# Designing an antibody against the acidic helix and glycine loops of ThiS

The target is ThiS, the bacterial thiamine biosynthesis protein, a small sulfur carrier. The site poses a mixed chemical problem. A short helix offers two neighboring acidic residues beside leucine, glutamine and alanine. On one side lies a loop rich in glycine, with little side chain to grip. On the other lies a loop with another acid and a glutamine, and a leucine and a serine sit close by. A binder must answer negative charge, cover small flat surfaces, and satisfy exposed polar groups, all at once.

Everything said here about structures and about effects on binding is a plausible but untested prediction from a computed model.

Target sequence: MKVRVLKLGHAAKEVEVGAGTTVEEALQASGIEQDGYSVTVNGVGANLSASTREGDVIALVPKVEGGN

The starting antibody, heavy (H:) and light (L:) variable domains: VH: QVQLVQSGAEVKKPGASVKVSCKASGYTFTDFGISWVRQAPGQGIEWMGWINPKDGDTNYAQKVQGRVTMTTDRSTSTAYMDLRSLRSDDTAVYYCARLLYVKIGDDHILIGMAVWGQGTTVTVSS VL: DVVMTQSPLSLPVTLGQPASISCRSSQSLVDSEGNNELNWFQQRPGQSPRRLIYKASNRSSGVPDRFSGSGSGTDFTLKISRVEAEDVGFYYCMQDLQEPFTFGGGTKVEIK

Computed backbone of the complex, before any changes:
Amino acid sequence: MKVRVLKLGHAAKEVEVGAGTTVEEALQASGIEQDGYSVTVNGVGANLSASTREGDVIALVPKVEGGN
Amino acid sequence: QVQLVQSGAEVKKPGASVKVSCKASGYTFTDFGISWVRQAPGQGIEWMGWINPKDGDTNYAQKVQGRVTMTTDRSTSTAYMDLRSLRSDDTAVYYCARLLYVKIGDDHILIGMAVWGQGTTVTVSS
Amino acid sequence: DVVMTQSPLSLPVTLGQPASISCRSSQSLVDSEGNNELNWFQQRPGQSPRRLIYKASNRSSGVPDRFSGSGSGTDFTLKISRVEAEDVGFYYCMQDLQEPFTFGGGTKVEIK
């Protein structure tokens, strides 16, 4: 199945993974650094342990403590 | 939820064989590899090899080559590790772990081991 | 085979103090995309290993932020900023750049 990973300042990365791949595993497969970022799936905050589905969009958003 | 559940503890004599099972759930069994590792008492972790459930392809670590057979049963989503001609230094906890497939161009690599079974203690003694 | 060397082998620590574990590989762990294929595992007494860190610096699901990984190439470090009682156990690095996958010898963390 195909999942996309988006991070500001990085080209979008599409990964082809098996059904039942977790968000964490999809991020690992993408090679995109996730430390220091919050994770959303299809625009909604998500747990790294959640399973992914065909066509999911994982977005890495910088953690913000009140402003930049 | 991705889970790997292993068979129970085994006590064997030298020269016997042991077959450890690893039942997978929560994912498409044939889309991921299964790696086997072992940990002798008070020792580090040793990788034994892996199997691709889709086609049955295996790769064994040289130290166990010729004594190990890894198989799967796709109908029960279960992987097996059969170790023959047991010696006392085969006494260990045996783990299965899921390998992640990553497609790279026309090729692929296996990485990860994020998900582990609970372990199966195998004791080989006289 | 890629040889993985951990130090120290034993690490007694005081609760609430930092801990640091070193892992060195016999060859570079950088893949063709520039990622370091180095993992850290925690094994609590009587439990199976749990992955803490993948690709040198990324925390796995459910891992507290007191754990951090760093390093590149052949030299890597796992840090615990403030050791808690539940952190007692063994810690292993592992490379998954090439088969056979190989582990460090382990570091025992214990409360002194």

Numbering runs sequentially along each chain and does not follow an antibody scheme. Residues without a prefix belong to the target.

In the starting model, the first heavy-chain loop covers the glycine loop: H:Tyr27, H:Asp31 and H:Phe32 pack there, and the backbone of H:Thr28 bonds to that of target Ala19. The third heavy-chain loop meets the helix, where H:Arg98 forms a salt bridge with target Glu25. The light chain, mostly through its second loop, reaches the helix and the loop from Gly31 to Gln34. Each candidate below is the current template plus one or two edits.

## H: leucine 100 to tyrosine, L: asparagine 58 to tyrosine

What happens when both positions receive a tyrosine? The pair is predicted to impair binding, so the template stays as it is. H:Leu100, in the third heavy loop, packs on target Glu25. L:Asn58, in the second light loop, hydrogen-bonds to target Glu33 and to the backbone of Gln34 and Asp35. The model places neither tyrosine reliably. Perhaps a phenol cannot replace the asparagine's several polar contacts, but the pair does not show which edit does the harm.

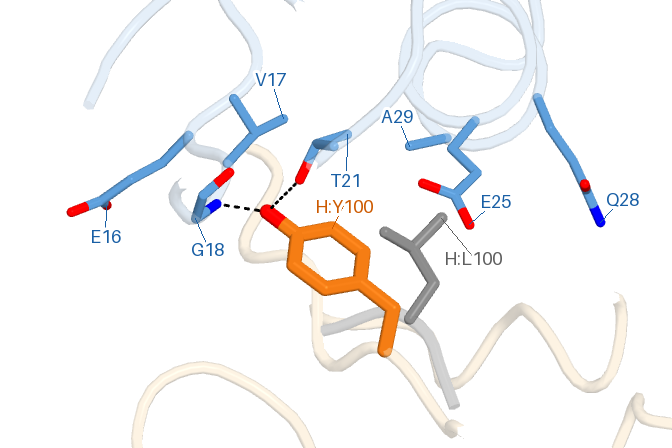
Close-up of H: leucine 100 to tyrosine, old side chain gray and new one orange, with target residues including Glu25, Gln28 and Ala29 in blue. Dashes in these pictures mark polar contacts in a single prediction; the text counts only contacts that most of the models share.

## L: serine 57 to threonine, L: asparagine 58 to phenylalanine

Can the second light loop take a slightly larger hydroxyl residue beside an aromatic ring? This candidate is predicted to impair binding, and the template is kept. L:Ser57 and L:Asn58 both hydrogen-bond to target Glu33, and L:Asn58 also holds the backbone of Gln34 and Asp35. With the edits, neither side chain has a dependable position. Phenylalanine has no polar group to offer an acid, which may matter here, though the threonine could contribute too.

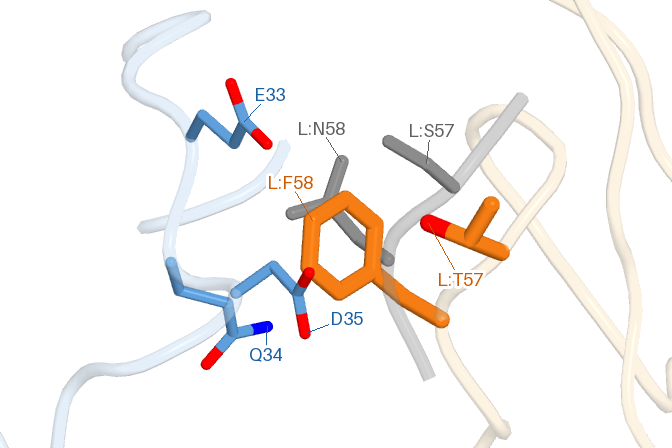
Close-up of L: asparagine 58 to phenylalanine and L: serine 57 to threonine, with target Glu33, Gln34 and Asp35.

## H: leucine 100 to arginine

H:Leu100 packs on an acid, target Glu25. Would a positive charge do better? Arginine is predicted to impair binding, and the template keeps its leucine. The charge argument sounds attractive, yet the model finds no trustworthy placement for the new side chain. H:Arg98 already pairs with Glu25, so a second arginine may add little while giving up a compact greasy contact.

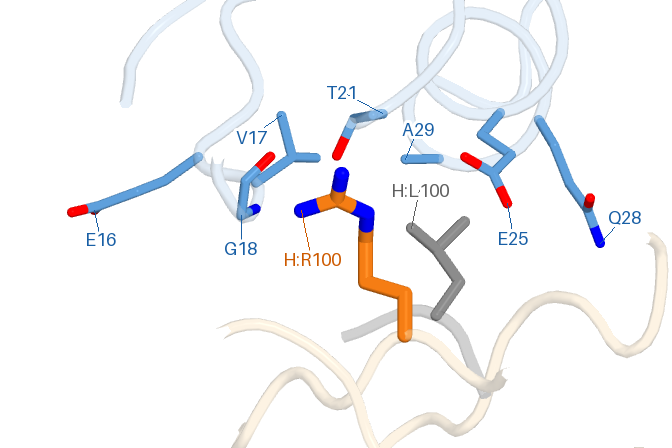
Close-up of H: leucine 100 to arginine, the variant laid onto the earlier design's pose, with target residues including Glu25, Gln28 and Ala29.

## H: tyrosine 27 to phenylalanine, L: serine 61 to leucine

One edit removes a hydroxyl at the glycine loop; the other puts a greasy side chain near target Leu48. How does the pair fare? It is predicted to impair binding, and neither edit is kept. H:Tyr27 packs on target Gly20. L:Ser61 packs on Leu48 and Ser49, while its backbone hydrogen-bonds to Glu24. Both replacements are left without a settled pose. Leucine may be too bulky for a spot that serine fills, but the phenylalanine's share is unknown.

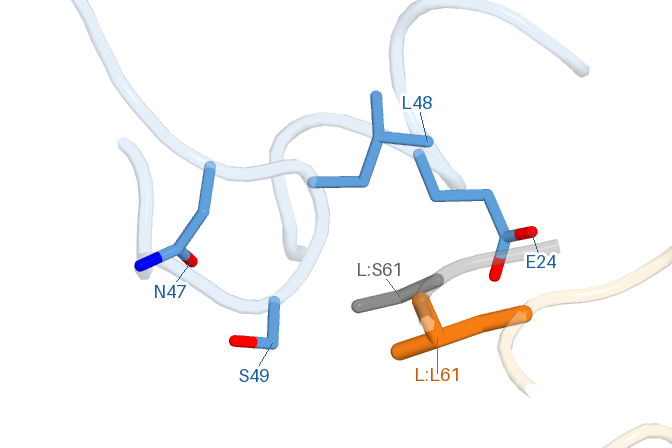
Close-up of L: serine 61 to leucine, with target Glu24, Asn47, Leu48 and Ser49.

## L: tyrosine 54 to leucine, L: serine 61 to phenylalanine

Suppose an aromatic ring leaves position 54 and another arrives at position 61. Is that a fair exchange? Binding is predicted to be impaired, and the template is unchanged. L:Tyr54, a framework residue just before the second light loop, packs on target Glu24 and Gln28; L:Ser61 has the contacts described above. Neither new side chain is placed with any certainty. Phenylalanine is, like leucine, much larger than serine, so crowding at 61 is again a reasonable suspicion, not a proven cause.

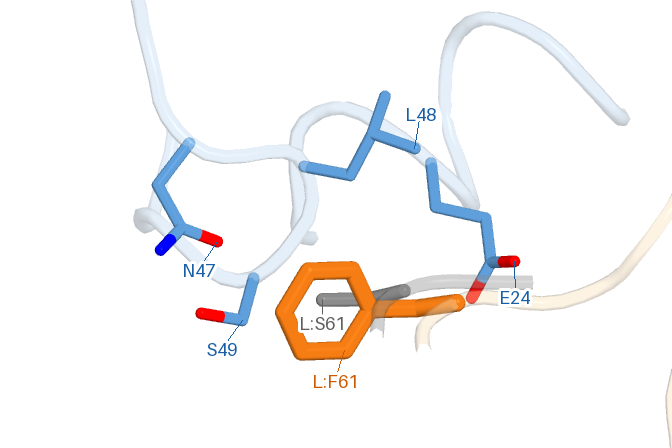
Close-up of L: serine 61 to phenylalanine, with target Glu24, Asn47, Leu48 and Ser49.

## H: leucine 100 to isoleucine, L: tyrosine 54 to phenylalanine

What do two conservative edits do, one reshaping a greasy side chain and one dropping a hydroxyl? Together they are predicted to improve binding, and both enter the template. H:Ile100 still packs on target Glu25, and L:Phe54 still packs on Glu24 and Gln28. The contacts are the same as before, so they do not explain the gain. At most, one can infer that both sites tolerate a nonpolar side chain of similar size; the credit cannot be divided.

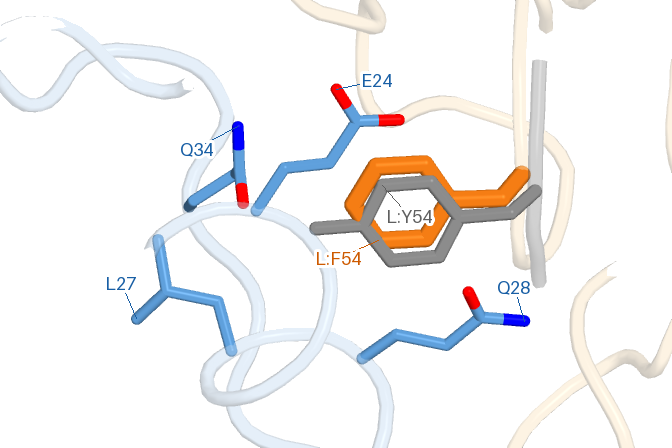
Close-up of L: tyrosine 54 to phenylalanine, with target Glu24, Leu27, Gln28 and Gln34.

## H: aspartate 31 to glutamate, H: phenylalanine 32 to tryptophan

Both edits keep the chemical character and add size. Does the glycine loop accept that? The candidate is predicted to impair binding severely, so the template keeps aspartate and phenylalanine. H:Asp31 packs on target Gly18 and hydrogen-bonds to the backbone of Ala19, while H:Phe32 packs on all of Gly18, Ala19, Gly20 and Thr21. The larger versions have no reliable pose. The likely lesson is that this surface has little spare room, though either edit could be responsible.

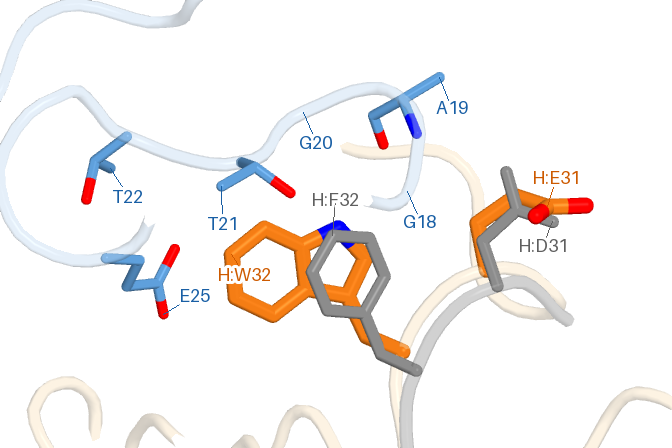
Close-up of H: phenylalanine 32 to tryptophan and H: aspartate 31 to glutamate, the variant laid onto the earlier design's pose, with target residues including Gly18, Ala19, Gly20 and Thr21.

## H: isoleucine 100 to valine, H: alanine 114 to leucine

Within the third heavy loop, one side chain shrinks and another grows. Do the changes balance? They are predicted to impair binding, and neither is adopted. H:Ile100 packs on target Glu25, and H:Ala114 makes only slight contact with Glu24 and Glu25. Neither replacement settles into a trusted position. Leucine would set a greasy group beside two acids, a poor chemical match, but valine's smaller size may also count.

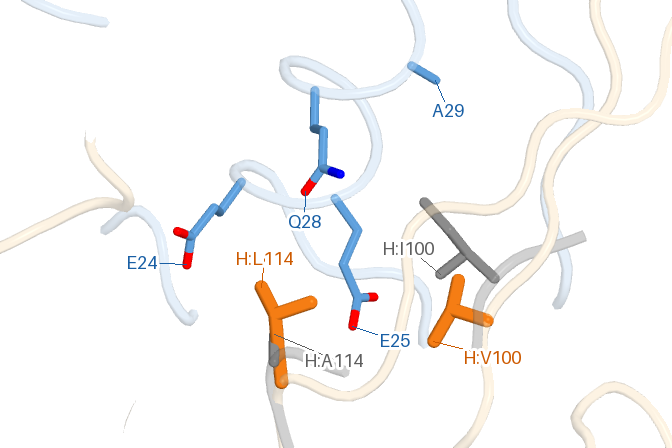
Close-up of H: isoleucine 100 to valine and H: alanine 114 to leucine, with target Glu24, Glu25, Gln28 and Ala29.

## H: isoleucine 104 to lysine

H:Ile104 sits in the third heavy loop and only grazes target Ala29. What if it becomes charged? Lysine is predicted to improve binding and joins the template. The contacts do not account for this, since the lysine keeps no lasting contact with the target. A charged side chain may simply be more at ease than a greasy one where little is buried.

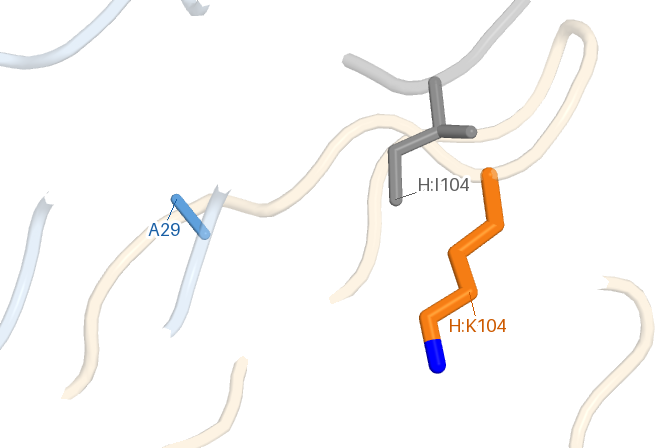
Close-up of H: isoleucine 104 to lysine, with target Ala29.

## L: arginine 59 to phenylalanine, L: serine 61 to alanine

Here the second light loop loses a charge and a hydroxyl. With what effect? The pair is predicted to improve binding, and both edits are carried forward. In the template, L:Arg59 lies near target Lys63, another positive charge, and its backbone hydrogen-bonds to Gln34. L:Phe59 touches Gln34 and Leu48 lightly. L:Ala61 keeps its backbone bond to Glu24 and its packing on Leu48 and Ser49, losing only a hydrogen bond to the backbone of Ser49. Relief of the repulsion at Lys63 may help, but neither edit is tested alone.

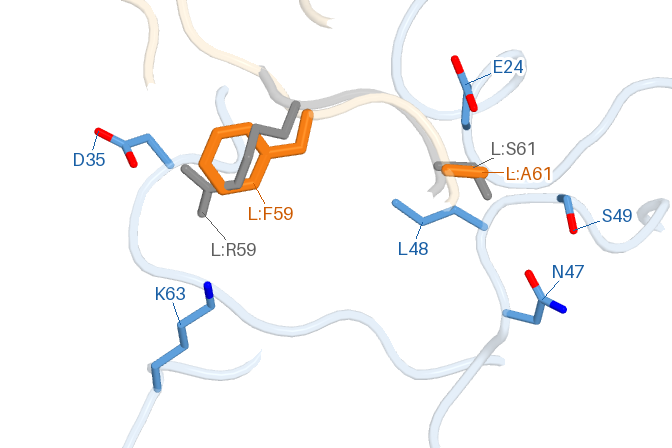
Close-up of L: serine 61 to alanine and L: arginine 59 to phenylalanine, with target residues including Glu24, Leu48, Ser49 and Lys63.

## H: phenylalanine 32 to leucine, L: phenylalanine 54 to tyrosine

Can the glycine loop do without an aromatic ring while position 54 regains its hydroxyl? This candidate is predicted to impair binding severely, and the template stands. H:Leu32 touches target Gly18, Ala19 and Thr21 only weakly, where H:Phe32 packs on them and on Gly20. L:Tyr54 keeps the packing on Glu24 and Gln28 and even gains a hydrogen bond to Gln34. The lost aromatic surface at H:32 is the more visible damage, though the tyrosine is not cleared.

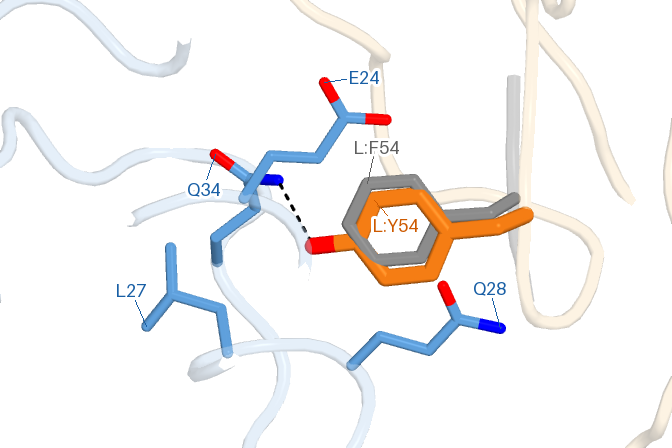
Close-up of L: phenylalanine 54 to tyrosine, with target Glu24, Leu27, Gln28 and Gln34.

## H: alanine 114 to threonine, L: serine 57 to aspartate

One edit adds a hydroxyl near the helix's acids; the other adds a negative charge in the second light loop. What is the net result? Binding is predicted to be severely impaired, and both edits are dropped. H:Thr114 does gain packing and a hydrogen bond to target Glu25. L:Asp57, however, replaces a serine that hydrogen-bonds to Glu33 and sets one negative charge near another. That repulsion is the likelier cause, although the two edits are not separated.

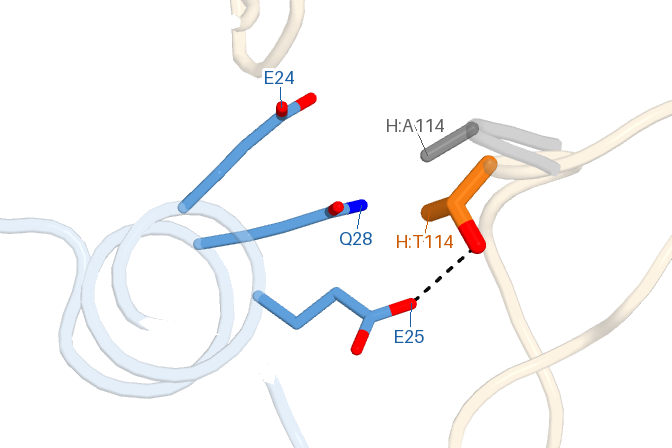
Close-up of H: alanine 114 to threonine, with target Glu24, Glu25 and Gln28.

## L: asparagine 35 to lysine

L:Asn35, in the first light loop, packs on target Gly31. What does a lysine do there? It is predicted to improve binding, and the template takes it up. L:Lys35 hydrogen-bonds to the backbone of Gly31 and forms a salt bridge with target Glu33. Nearby, L:Asn58 gains a hydrogen bond to that same glutamate and L:Phe54 gains packing on Leu27, while L:Ser57 loses its bond to Glu33 and L:Glu33 its salt bridge with target Lys13. Opposite charges meeting at Glu33 probably outweigh these losses, and since this edit stands alone, the gain belongs to it.

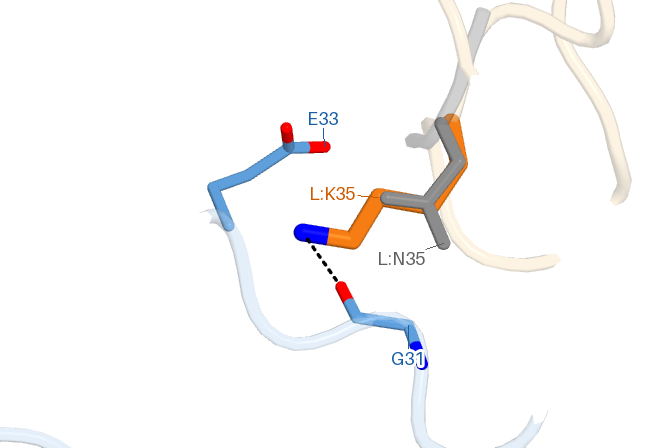
Close-up of L: asparagine 35 to lysine, with target Gly31 and Glu33.

## L: phenylalanine 59 to isoleucine

Does position 59 need its aromatic ring? Isoleucine is predicted to leave binding about the same, so the template retains phenylalanine. The contact recorded at this position is a hydrogen bond from the binder's backbone to target Gln34, and it survives the edit. That fits the result, because such a bond depends little on which side chain is present.

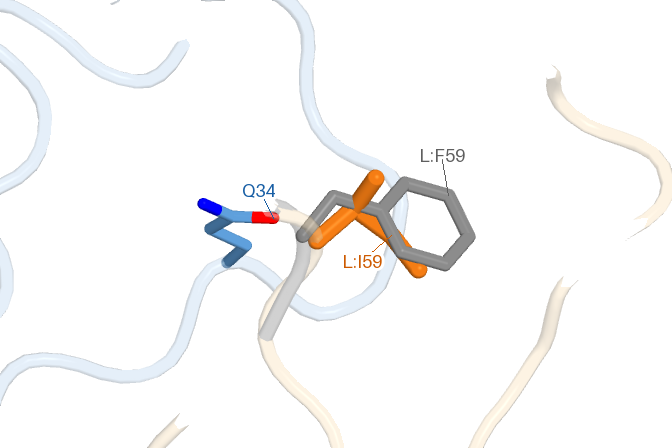
Close-up of L: phenylalanine 59 to isoleucine, with target Gln34.

## L: phenylalanine 54 to tryptophan, L: phenylalanine 59 to isoleucine

Now the same isoleucine comes with a larger ring at position 54. Does the outcome change? The candidate is predicted to impair binding severely, and the template is unaltered. L:Trp54 still packs on target Glu24, Leu27 and Gln28, but L:Ile59 loses its backbone bond to Gln34, and L:Asn58 no longer packs on that residue. Isoleucine alone is nearly neutral, so suspicion falls on the tryptophan, or on its combination with isoleucine. Its extra bulk may disturb the neighboring loop.

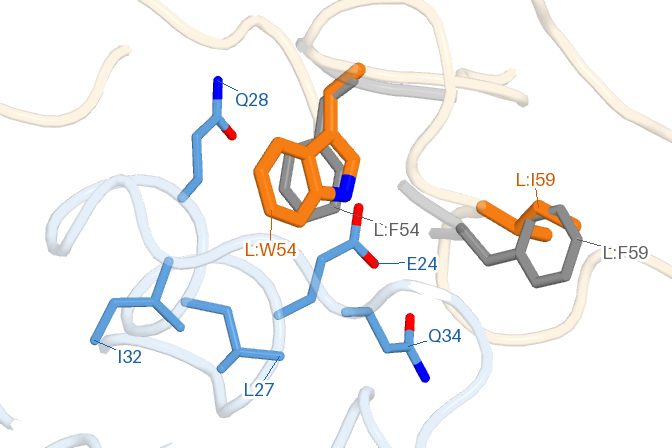
Close-up of L: phenylalanine 54 to tryptophan and L: phenylalanine 59 to isoleucine, with target residues including Glu24, Leu27, Gln28 and Gln34.

## L: asparagine 58 to glycine

How much does the side chain of L:Asn58 contribute? Removing it is predicted to impair binding severely, and asparagine stays. In the template it hydrogen-bonds to target Glu33 and to the backbone of Gln34, and packs on both residues. Glycine only brushes Gln34. L:Lys35 also loses its salt bridge with target Glu33, while L:Glu33 regains one with target Lys13. Glycine has no side chain to make these polar contacts, which probably explains much of the loss.

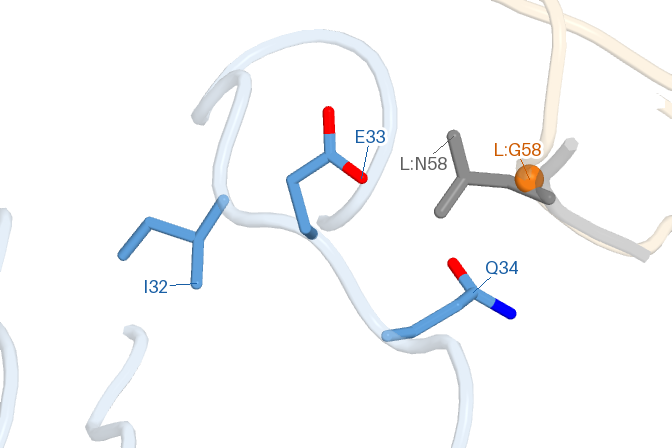
Close-up of L: asparagine 58 to glycine, with target Ile32, Glu33 and Gln34.

## The best design and what this target wants

The best design is the template that includes L: asparagine 35 to lysine. It carries six edits: H: leucine 100 to isoleucine, H: isoleucine 104 to lysine, L: asparagine 35 to lysine, L: tyrosine 54 to phenylalanine, L: arginine 59 to phenylalanine and L: serine 61 to alanine. It is predicted to bind far better than the starting antibody.

Sequence of the best design: VH: QVQLVQSGAEVKKPGASVKVSCKASGYTFTDFGISWVRQAPGQGIEWMGWINPKDGDTNYAQKVQGRVTMTTDRSTSTAYMDLRSLRSDDTAVYYCARLIYVKKGDDHILIGMAVWGQGTTVTVSS VL: DVVMTQSPLSLPVTLGQPASISCRSSQSLVDSEGKNELNWFQQRPGQSPRRLIFKASNFSAGVPDRFSGSGSGTDFTLKISRVEAEDVGFYYCMQDLQEPFTFGGGTKVEIK

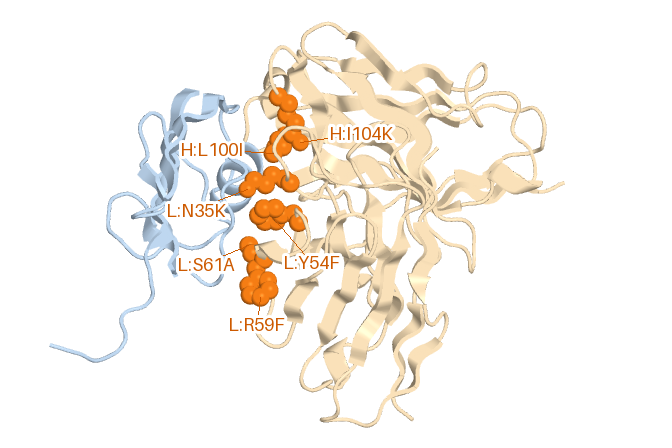
The whole final complex, target pale blue and binder pale orange, with the side chains that differ from the start as orange spheres.

At the glycine loop, the predictions favor an aromatic side chain of phenylalanine's size at H:32, beside a short acid at H:31 that bonds to the backbone of Ala19. Tryptophan and leucine at H:32 both appear in much weaker candidates, though always with a second edit.

Against the helix, they favor a mid-sized greasy residue at H:100. Arginine fails there by itself; tyrosine and valine fail in company. H:Arg98 and L:Arg51 supply the positive charge, through salt bridges with Glu25 and Glu24, though neither is varied here. Phenylalanine suits L:54, and the case against tryptophan there is fairly strong.

At the loop around Glu33, the clearest lessons come from single edits: lysine at L:35 helps, and L:Asn58 needs its polar side chain. L:61 appears to want something small, and L:59 accepts phenylalanine or isoleucine about equally.

What to avoid follows from the same chemistry: negative charge near Glu33, probably positive charge near Lys63, and added bulk where the fit is already close. A new contact is no guarantee of a gain, and H:104 shows that a predicted gain can come without one.